Biochemist: The target is carbon monoxide dehydrogenase, or possibly one domain of it: MQLSYTHTFSLPREIVWKLIQNEDVLKTAIPGCKSFSRMDDGSYDVEMGLSVGPVKGVFTGQVQMTDQEEPSYYCLKVKGKGLPGEVDAVAHMHLDETENGAAVTCRMEVVVTGVLASVGQRVMGGVAKLVLGQFFKSADTEMRKLTSQV

The starting design is a 93-residue minibinder: MSEEEKEEFEEEMKELHEDLMEELREILLEVFDEEEAKEIHKMGKEEFDESFEEVKEEVKDDDENYEKNFTSLFLAFLLSFLSFIEREKERRQ

In silico complex, binder last:
Amino acid sequence: MQLSYTHTFSLPREIVWKLIQNEDVLKTAIPGCKSFSRMDDGSYDVEMGLSVGPVKGVFTGQVQMTDQEEPSYYCLKVKGKGLPGEVDAVAHMHLDETENGAAVTCRMEVVVTGVLASVGQRVMGGVAKLVLGQFFKSADTEMRKLTSQV
Amino acid sequence: MSEEEKEEFEEEMKELHEDLMEELREILLEVFDEEEAKEIHKMGKEEFDESFEEVKEEVKDDDENYEKNFTSLFLAFLLSFLSFIEREKERRQ
């Protein structure tokens, strides 16, 4: 499955570059994030716990950042695991200057296994768009809080 | 968020949930017989609909967490329901 998502920030590209990688921003922006911890090899261990009433979901993952070209490009390699299956993704993150800030474009390639793979691309595409939308909106809000404190 | 933006988000969530439930009908038939699959599907739909209305009431005056709570509901439902199916598949083998 392949998808693309773009979010425009009202902040300079250099500030977006630093803050989009900030651990407090990322922890806030990942849906249901319970922990976001740096590992010995430089990757991150992520735990997502989602609960609404009696409905509970758990998904864990590892995130590795590679191929950085500051302030315009980086690659994320994501591996996720839960009872219904596994997710393997490569996200190409491009940062471009805009008239009033910066745009971040995420181009992602996703492979899914297990019972999760039985869910069609239409629904999984919708899920991915929902997750990415929430990620960027939450990140934008947190970045504005951090930059207004100075 | 404006009331219009909230309504649009809710409609998108309902459409995504309807698409998921249609796909789950076929997934259920791979593990359960037709009568079991039909009942499980109905129960899942009823649980999501009830939870959706509870979330809507909880966040009606909380613009900051509006989308976040519905997103969490949908993801929790997806993971929980598929985990149930996976457990039953393993138990019946």
């Amino acid at each position: 499955m392949q998808l693309s998502y773009t979010h425009t920030f009202s902040l300079p590209r250099e500030i977006v570059w630093k803050l989009i990688q900030n651990e407090d921003v990322l922890k806030t922006a990942i849906p249901g994030c319970k922990s976001f911890s740096r590992m010995d090899d430089g990757s991150y261990d992520v735990e997502m716990g989602l609960s609404v009433g009696p409905v509970k979901g758990v998904f864990t993952g590892q995130v590795q950042m590679t191929d950085q070209e500051e302030p315009s490009y980086y690659c994320l390699k994501v591996k996720g695991k839960g009872l219904p299956g596994e997710v393997d993704a490569v996200a190409h993150m491009h940062l471009d200057e805009t008239e009033n800030g910066a745009a971040v474009t995420c181009r992602m390639e996703v492979v899914v296994t297990g019972v999760l793979a039985s869910v069609g691309q239409r629904v999984m595409g919708g899920v991915a768009k929902l997750v990415l939308g929430q990620f960027f909106k939450s990140a934008d809000t947190e970045m504005r809080k951090l930059t207004s404190q100075v | 968020m404006s009331e219009e933006e909230k309504e649009e988000f809710e409609e998108e969530m309902k459409e995504l949930h309807e698409d998921l439930m249609e796909e789950l009908r076929e997934i259920l038939l791979e593990v359960f017989d037709e009568e079991e699959a039909k009942e499980i599907h109905k129960m899942g739909k009823e649980e999501f609909d009830e939870s959706f209305e509870e979330v809507k009431e909880e966040v009606k005056d909380d613009d900051e967490n509006y989308e976040k709570n519905f997103t969490s509901l949908f993801l929790a439902f997806l993971l929980s329901f598929l985990s149930f199916i996976e457990r039953e598949k393993e138990r019946r083998q």

Where does it sit?

Structural biologist: On a largely hydrophobic surface, with the target's strand residues Leu50 to Phe59 on one side, its mostly helical stretch from Val115 to Lys137 on the other, and its Leu83 and Pro84 loop at one end. Every structure and change in binding here comes from computation, not experiment.

Biochemist: Binder Ala76, in the third helix, rests on target Leu50 and Val55. Is Ala76 to Met an upgrade?

Structural biologist: No, a predicted downgrade. Methionine reaches target Gly49, Leu50 and Gly57, but binder Phe74, Leu75 and Leu79 lose contacts. The longer side chain probably unseats its neighbours.

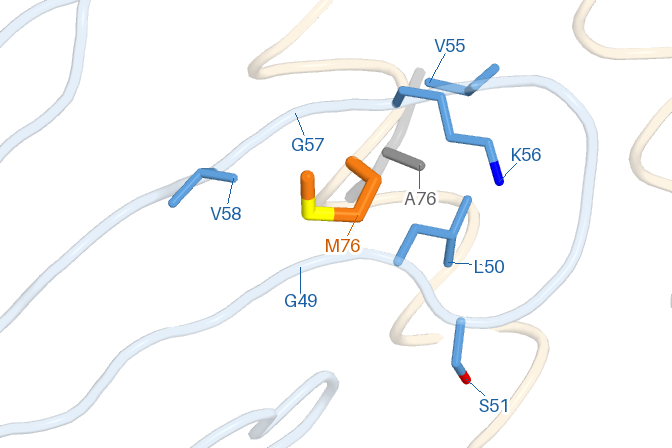
Ala76 to Met beside target Leu50, Val55 and Gly57, with the old side chain gray, the new one orange and target residues blue. Here and below, any dashes link polar atoms that lie close in one sampled model; the text counts only contacts that most of the models share.

Biochemist: Binder Phe9, in the first helix, leans on target Leu130. Is the Phe9 to Tyr variant expected to bind less well?

Structural biologist: Yes, weaker binding is predicted. Tyrosine only grazes that leucine, perhaps because its hydroxyl is ill suited to a nonpolar patch.

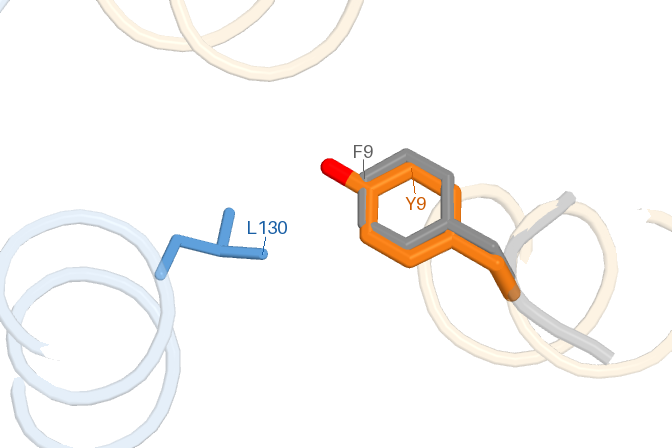
Phe9 to Tyr beside target Leu130.

Biochemist: Along that helix, Glu23 hydrogen-bonds to the backbone of target Gly120 and touches target Val123. Does the Glu23 to Asp variant bind less well?

Structural biologist: No, it is predicted to bind better, and becomes the parent sequence. Aspartate gives up the valine contact but keeps the hydrogen bond, plausibly at less cost because a shorter side chain has less freedom to lose.

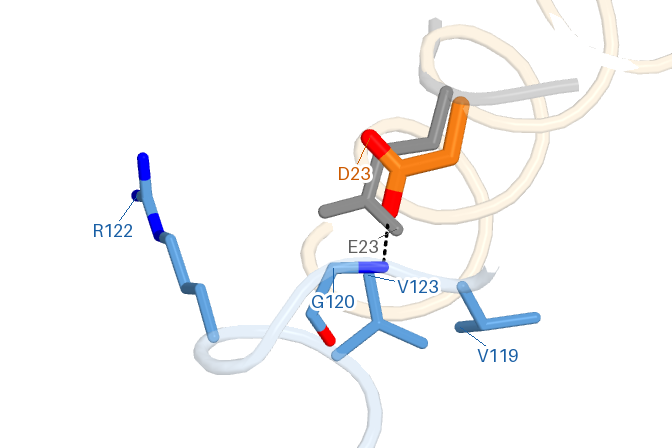
Glu23 to Asp beside target Gly120 and Val123.

Biochemist: Binder Leu82, in the third helix, nestles among target Pro84, Val115, Leu116 and Val119. Is Leu82 to Trp an upgrade?

Structural biologist: No, a large predicted downgrade. Tryptophan meets the same residues, while binder Glu86 and Arg87 lose their hold on target Leu83. The pocket seems too small for the ring.

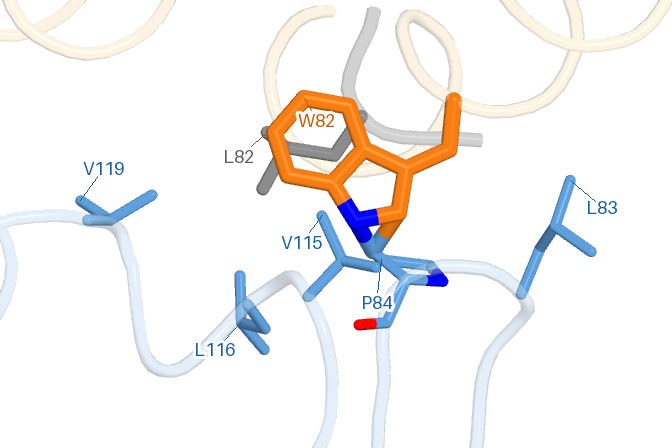
Leu82 to Trp among target Pro84, Val115, Leu116 and Val119.

Biochemist: With Asp23 in place, binder Ala76 touches target Leu50, Val55 and Lys56. Is the Ala76 to Met variant expected to bind less well in this setting?

Structural biologist: Yes, weaker binding is predicted again. Methionine extends to target Met48 and Gly49, while binder Glu47 and Leu73 come away from target Val55 and Val52. Its reach apparently costs packing elsewhere.

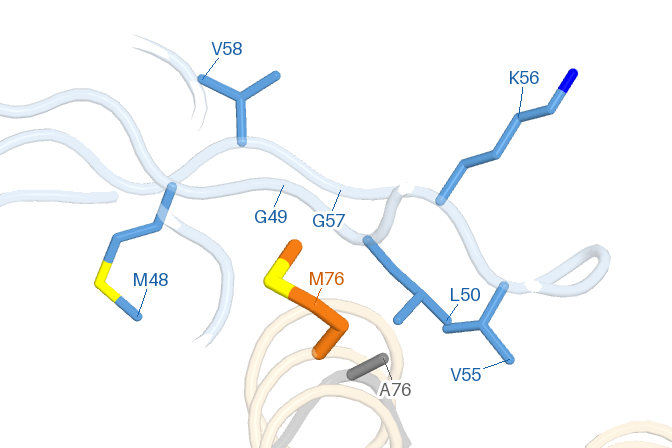
Ala76 to Met beside target Met48, Gly49 and Leu50.

Biochemist: Binder Met13, in the first helix, touches target Leu130, while Glu50, in the second, has no lasting target partner. Does the variant with Met13 to Phe and Glu50 to Lys bind less well?

Structural biologist: No, about as well in the prediction, so the parent sequence stays. Phenylalanine covers the same leucine and lysine finds no stable partner. Both mutations may be neutral, or they may cancel.

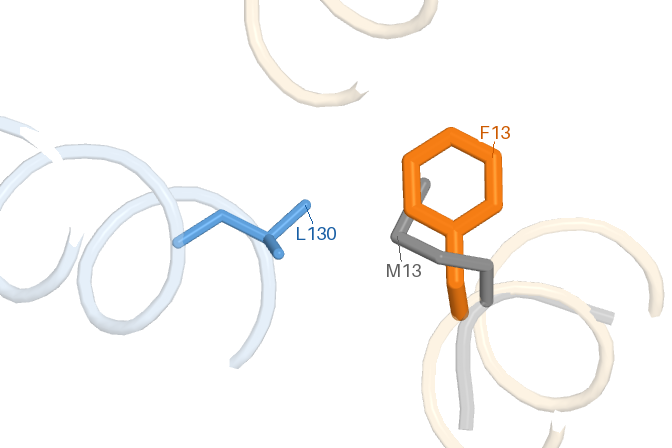
Met13 to Phe beside target Leu130.

Biochemist: Binder Asp23 bonds to target Gly120, and Lys68, in the third helix, lies against target Gln134. Is Asp23 to Met with Lys68 to Met an upgrade?

Structural biologist: No, a large predicted downgrade, with no reliable placement of the binder. Methionine cannot replace aspartate's hydrogen bond, which may matter, but neither mutation can be blamed alone.

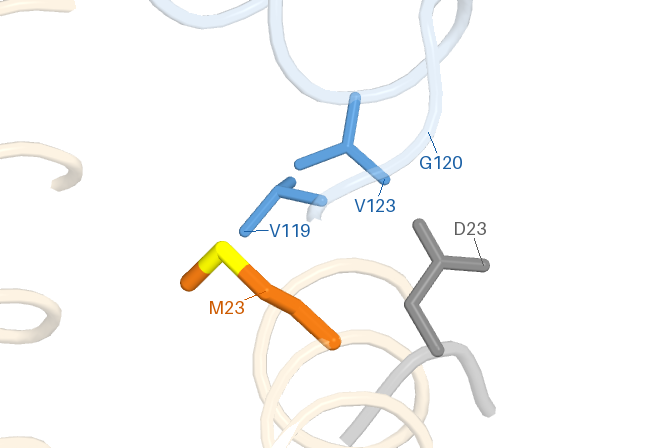
Asp23 to Met, overlaid on the parent's pose, near target Gly120 and Val123.

Biochemist: Binder Glu67, in the third helix, forms a salt bridge with target Lys137. Is the Glu67 to Gln variant expected to bind less well?

Structural biologist: No, comparable binding is expected, and the parent sequence stands. Glutamine merely brushes target Gly133, Gln134 and Lys137, suggesting that the salt bridge adds little.

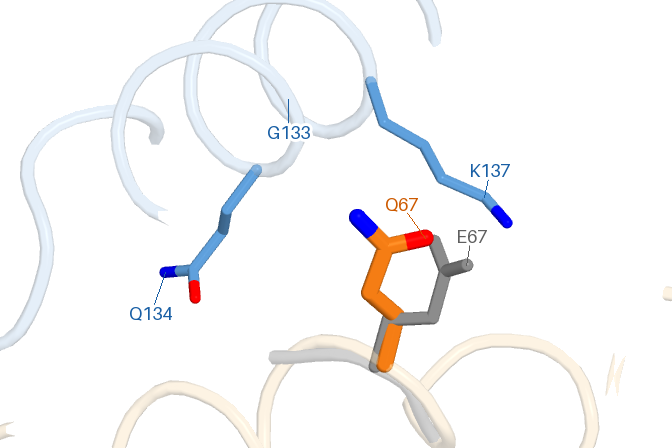
Glu67 to Gln beside target Gly133, Gln134 and Lys137.

Biochemist: Binder Arg87, late in that helix, touches target Leu83. Does the Arg87 to Lys variant bind less well?

Structural biologist: No, its computed binding is about the same, and it is not kept. Lysine preserves the contact, probably because either side chain offers a hydrocarbon stem.

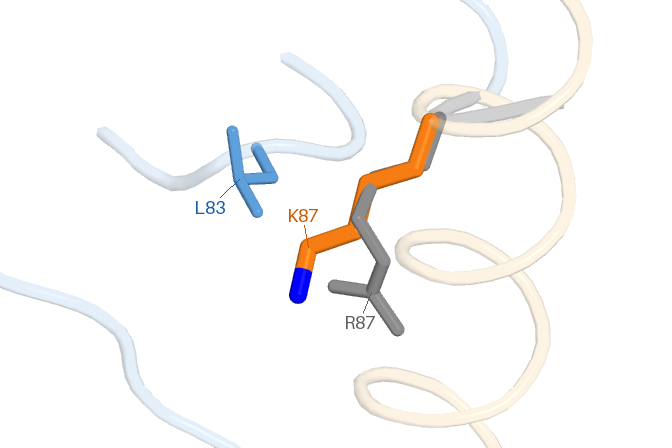
Arg87 to Lys beside target Leu83.

Biochemist: Back at binder Ala76, against target Leu50, Val55 and Lys56, is Ala76 to Asn an upgrade?

Structural biologist: No, more of a predicted sidegrade, so alanine stays. Asparagine hydrogen-bonds to the backbone of target Gly49, Ser51 and Val52, but binder Phe74 and Leu75 lose contact with target Leu130 and Leu50. The new bonds may just offset the disturbed packing, something methionine cannot offer.

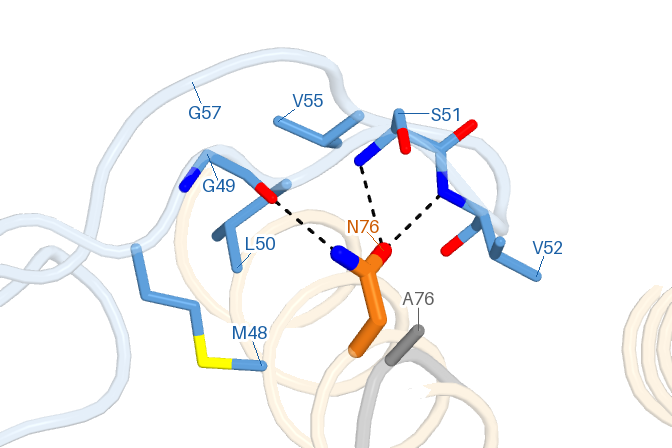
Ala76 to Asn beside target Gly49, Leu50, Ser51 and Val52.

Biochemist: Binder Ser51, in the second helix, skims target Val52, Pro54 and Val55, and binder Glu67 still pairs with target Lys137. Is the variant with Ser51 to Leu and Glu67 to Gln expected to bind less well?

Structural biologist: No, better binding is predicted, and both mutations enter the parent sequence. Leucine settles against target Val55, while glutamine again makes only glancing contact. Since Glu67 to Gln alone changes little, the gain likely comes from leucine covering that hydrophobic side chain.

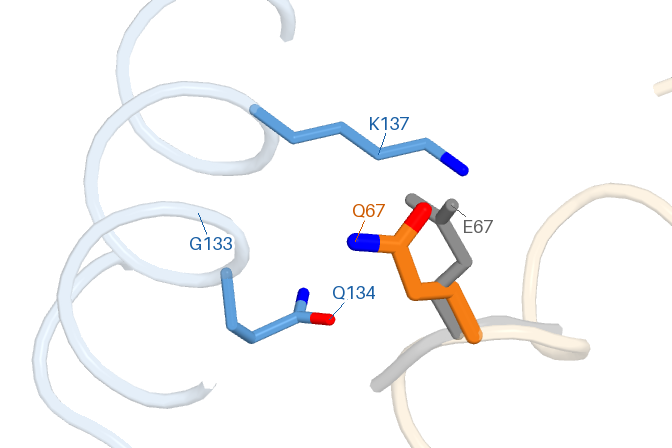
Glu67 to Gln in the paired variant, beside target Gly133, Gln134 and Lys137.

Biochemist: Binder Ser83, in the third helix, touches the target's Leu83. Does the Ser83 to Phe variant bind less well?

Structural biologist: Yes, far less well by prediction, and no dependable complex emerges. There may be no room for a ring between the target's loop and strand.

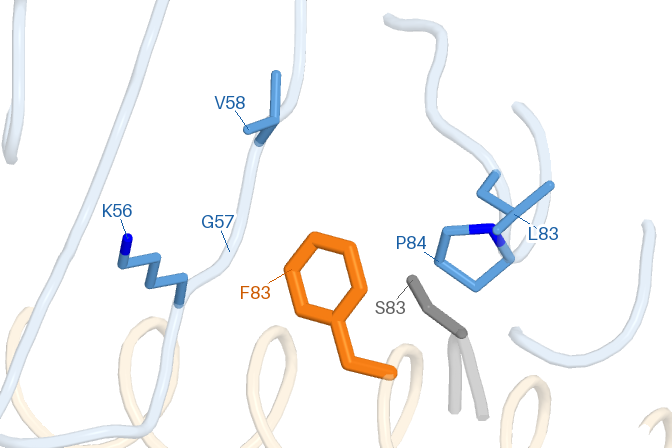
Ser83 to Phe, overlaid on the parent's pose, near target Gly57, Leu83 and Pro84.

Biochemist: Binder Met43, in the second helix, has no persistent target contact, while Glu86, in the third, lies against target Leu83 and Val115. Is Met43 to Glu with Glu86 to Leu an upgrade?

Structural biologist: No, a large predicted downgrade. The binder's position becomes too uncertain to read contacts, and this pair alone cannot separate the causes.

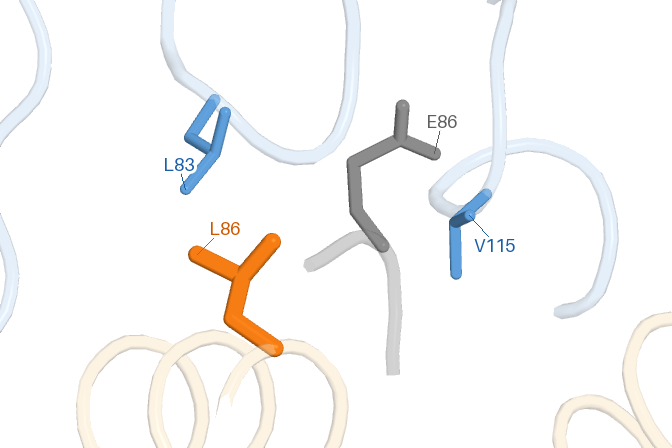
Glu86 to Leu in the paired variant, overlaid on the parent's pose, near target Leu83 and Val115.

Biochemist: Is a variant with Glu86 to Leu alone, beside those same target residues, expected to bind less well?

Structural biologist: Yes, far weaker binding is predicted, again without a trustworthy placement, so this mutation is damaging by itself. The contacts do not explain why, since both target neighbours are hydrophobic.

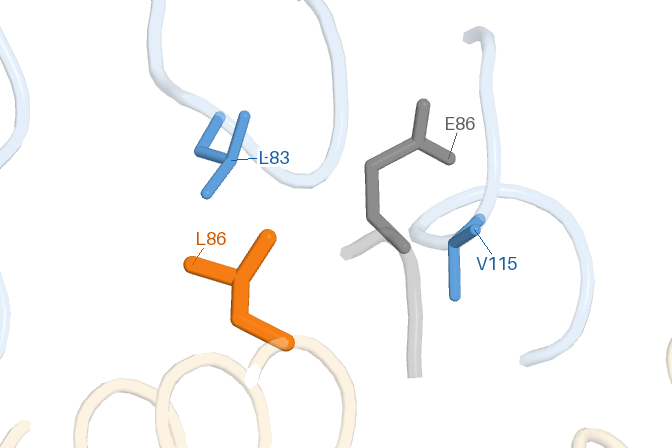
Glu86 to Leu, overlaid on the parent's pose, near target Leu83 and Val115.

Biochemist: Binder Leu79, in the third helix, sits on target Gly57 and Phe59. Does the Leu79 to Trp variant bind less well?

Structural biologist: Yes, less well in the prediction. Tryptophan adds a hydrogen bond to the backbone of target Val58 and reaches target Gly82 and Pro84, but binder Leu78 and Glu86 lose target Val127 and Val115. Its bulk probably shifts the helix.

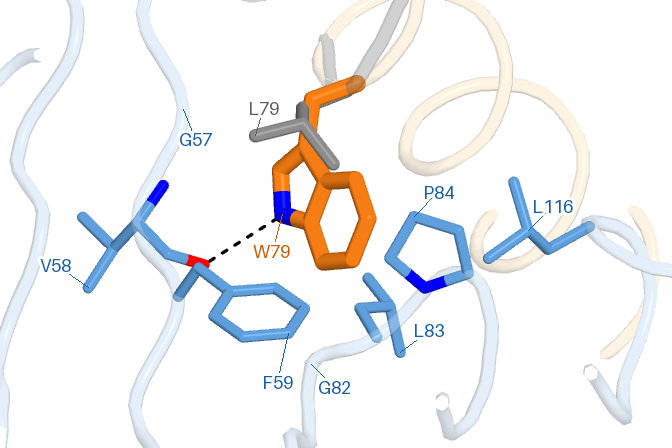
Leu79 to Trp beside target Gly57, Val58, Phe59 and Pro84.

Biochemist: Which design comes out best?

Structural biologist: The one carrying Glu23 to Asp, Ser51 to Leu and Glu67 to Gln, which has a confidently modelled interface and is predicted to bind far better than the start: MSEEEKEEFEEEMKELHEDLMEDLREILLEVFDEEEAKEIHKMGKEEFDELFEEVKEEVKDDDENYQKNFTSLFLAFLLSFLSFIEREKERRQ

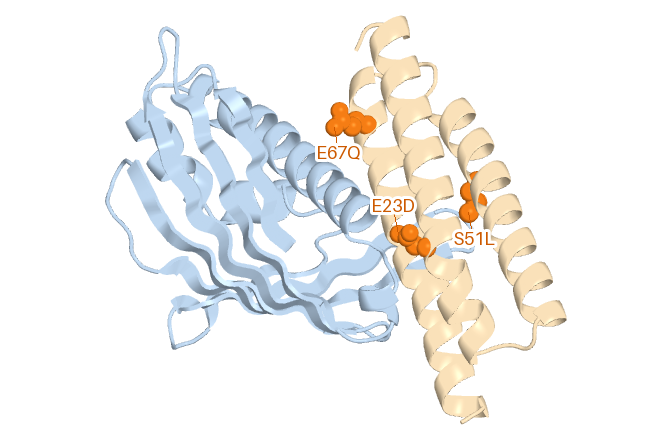
The final complex, with the target pale blue, the binder pale orange and the mutated side chains as orange spheres.

Biochemist: So what does this target want from a binder?

Structural biologist: The predictions favor a closely fitted hydrophobic face, built on binder Phe74, Leu75, Leu78, Leu79 and Leu82 and flanked by Phe9, Met13, Leu16 and Leu20. They favor a short hydrogen-bond acceptor at binder position 23 for target Gly120 and, probably, leucine at 51 for target Val55. On the binder, alanine or asparagine suits 76, arginine or lysine suits 87, and 67 needs no charge.

They also favor keeping binder Ser83 and Glu86 over phenylalanine and leucine respectively, and avoiding tyrosine at 9, methionine at 76 and tryptophan at 79 or 82. Added bulk seems useful where contact is loose, but along the already snug third helix it tends to cost the neighbours their packing.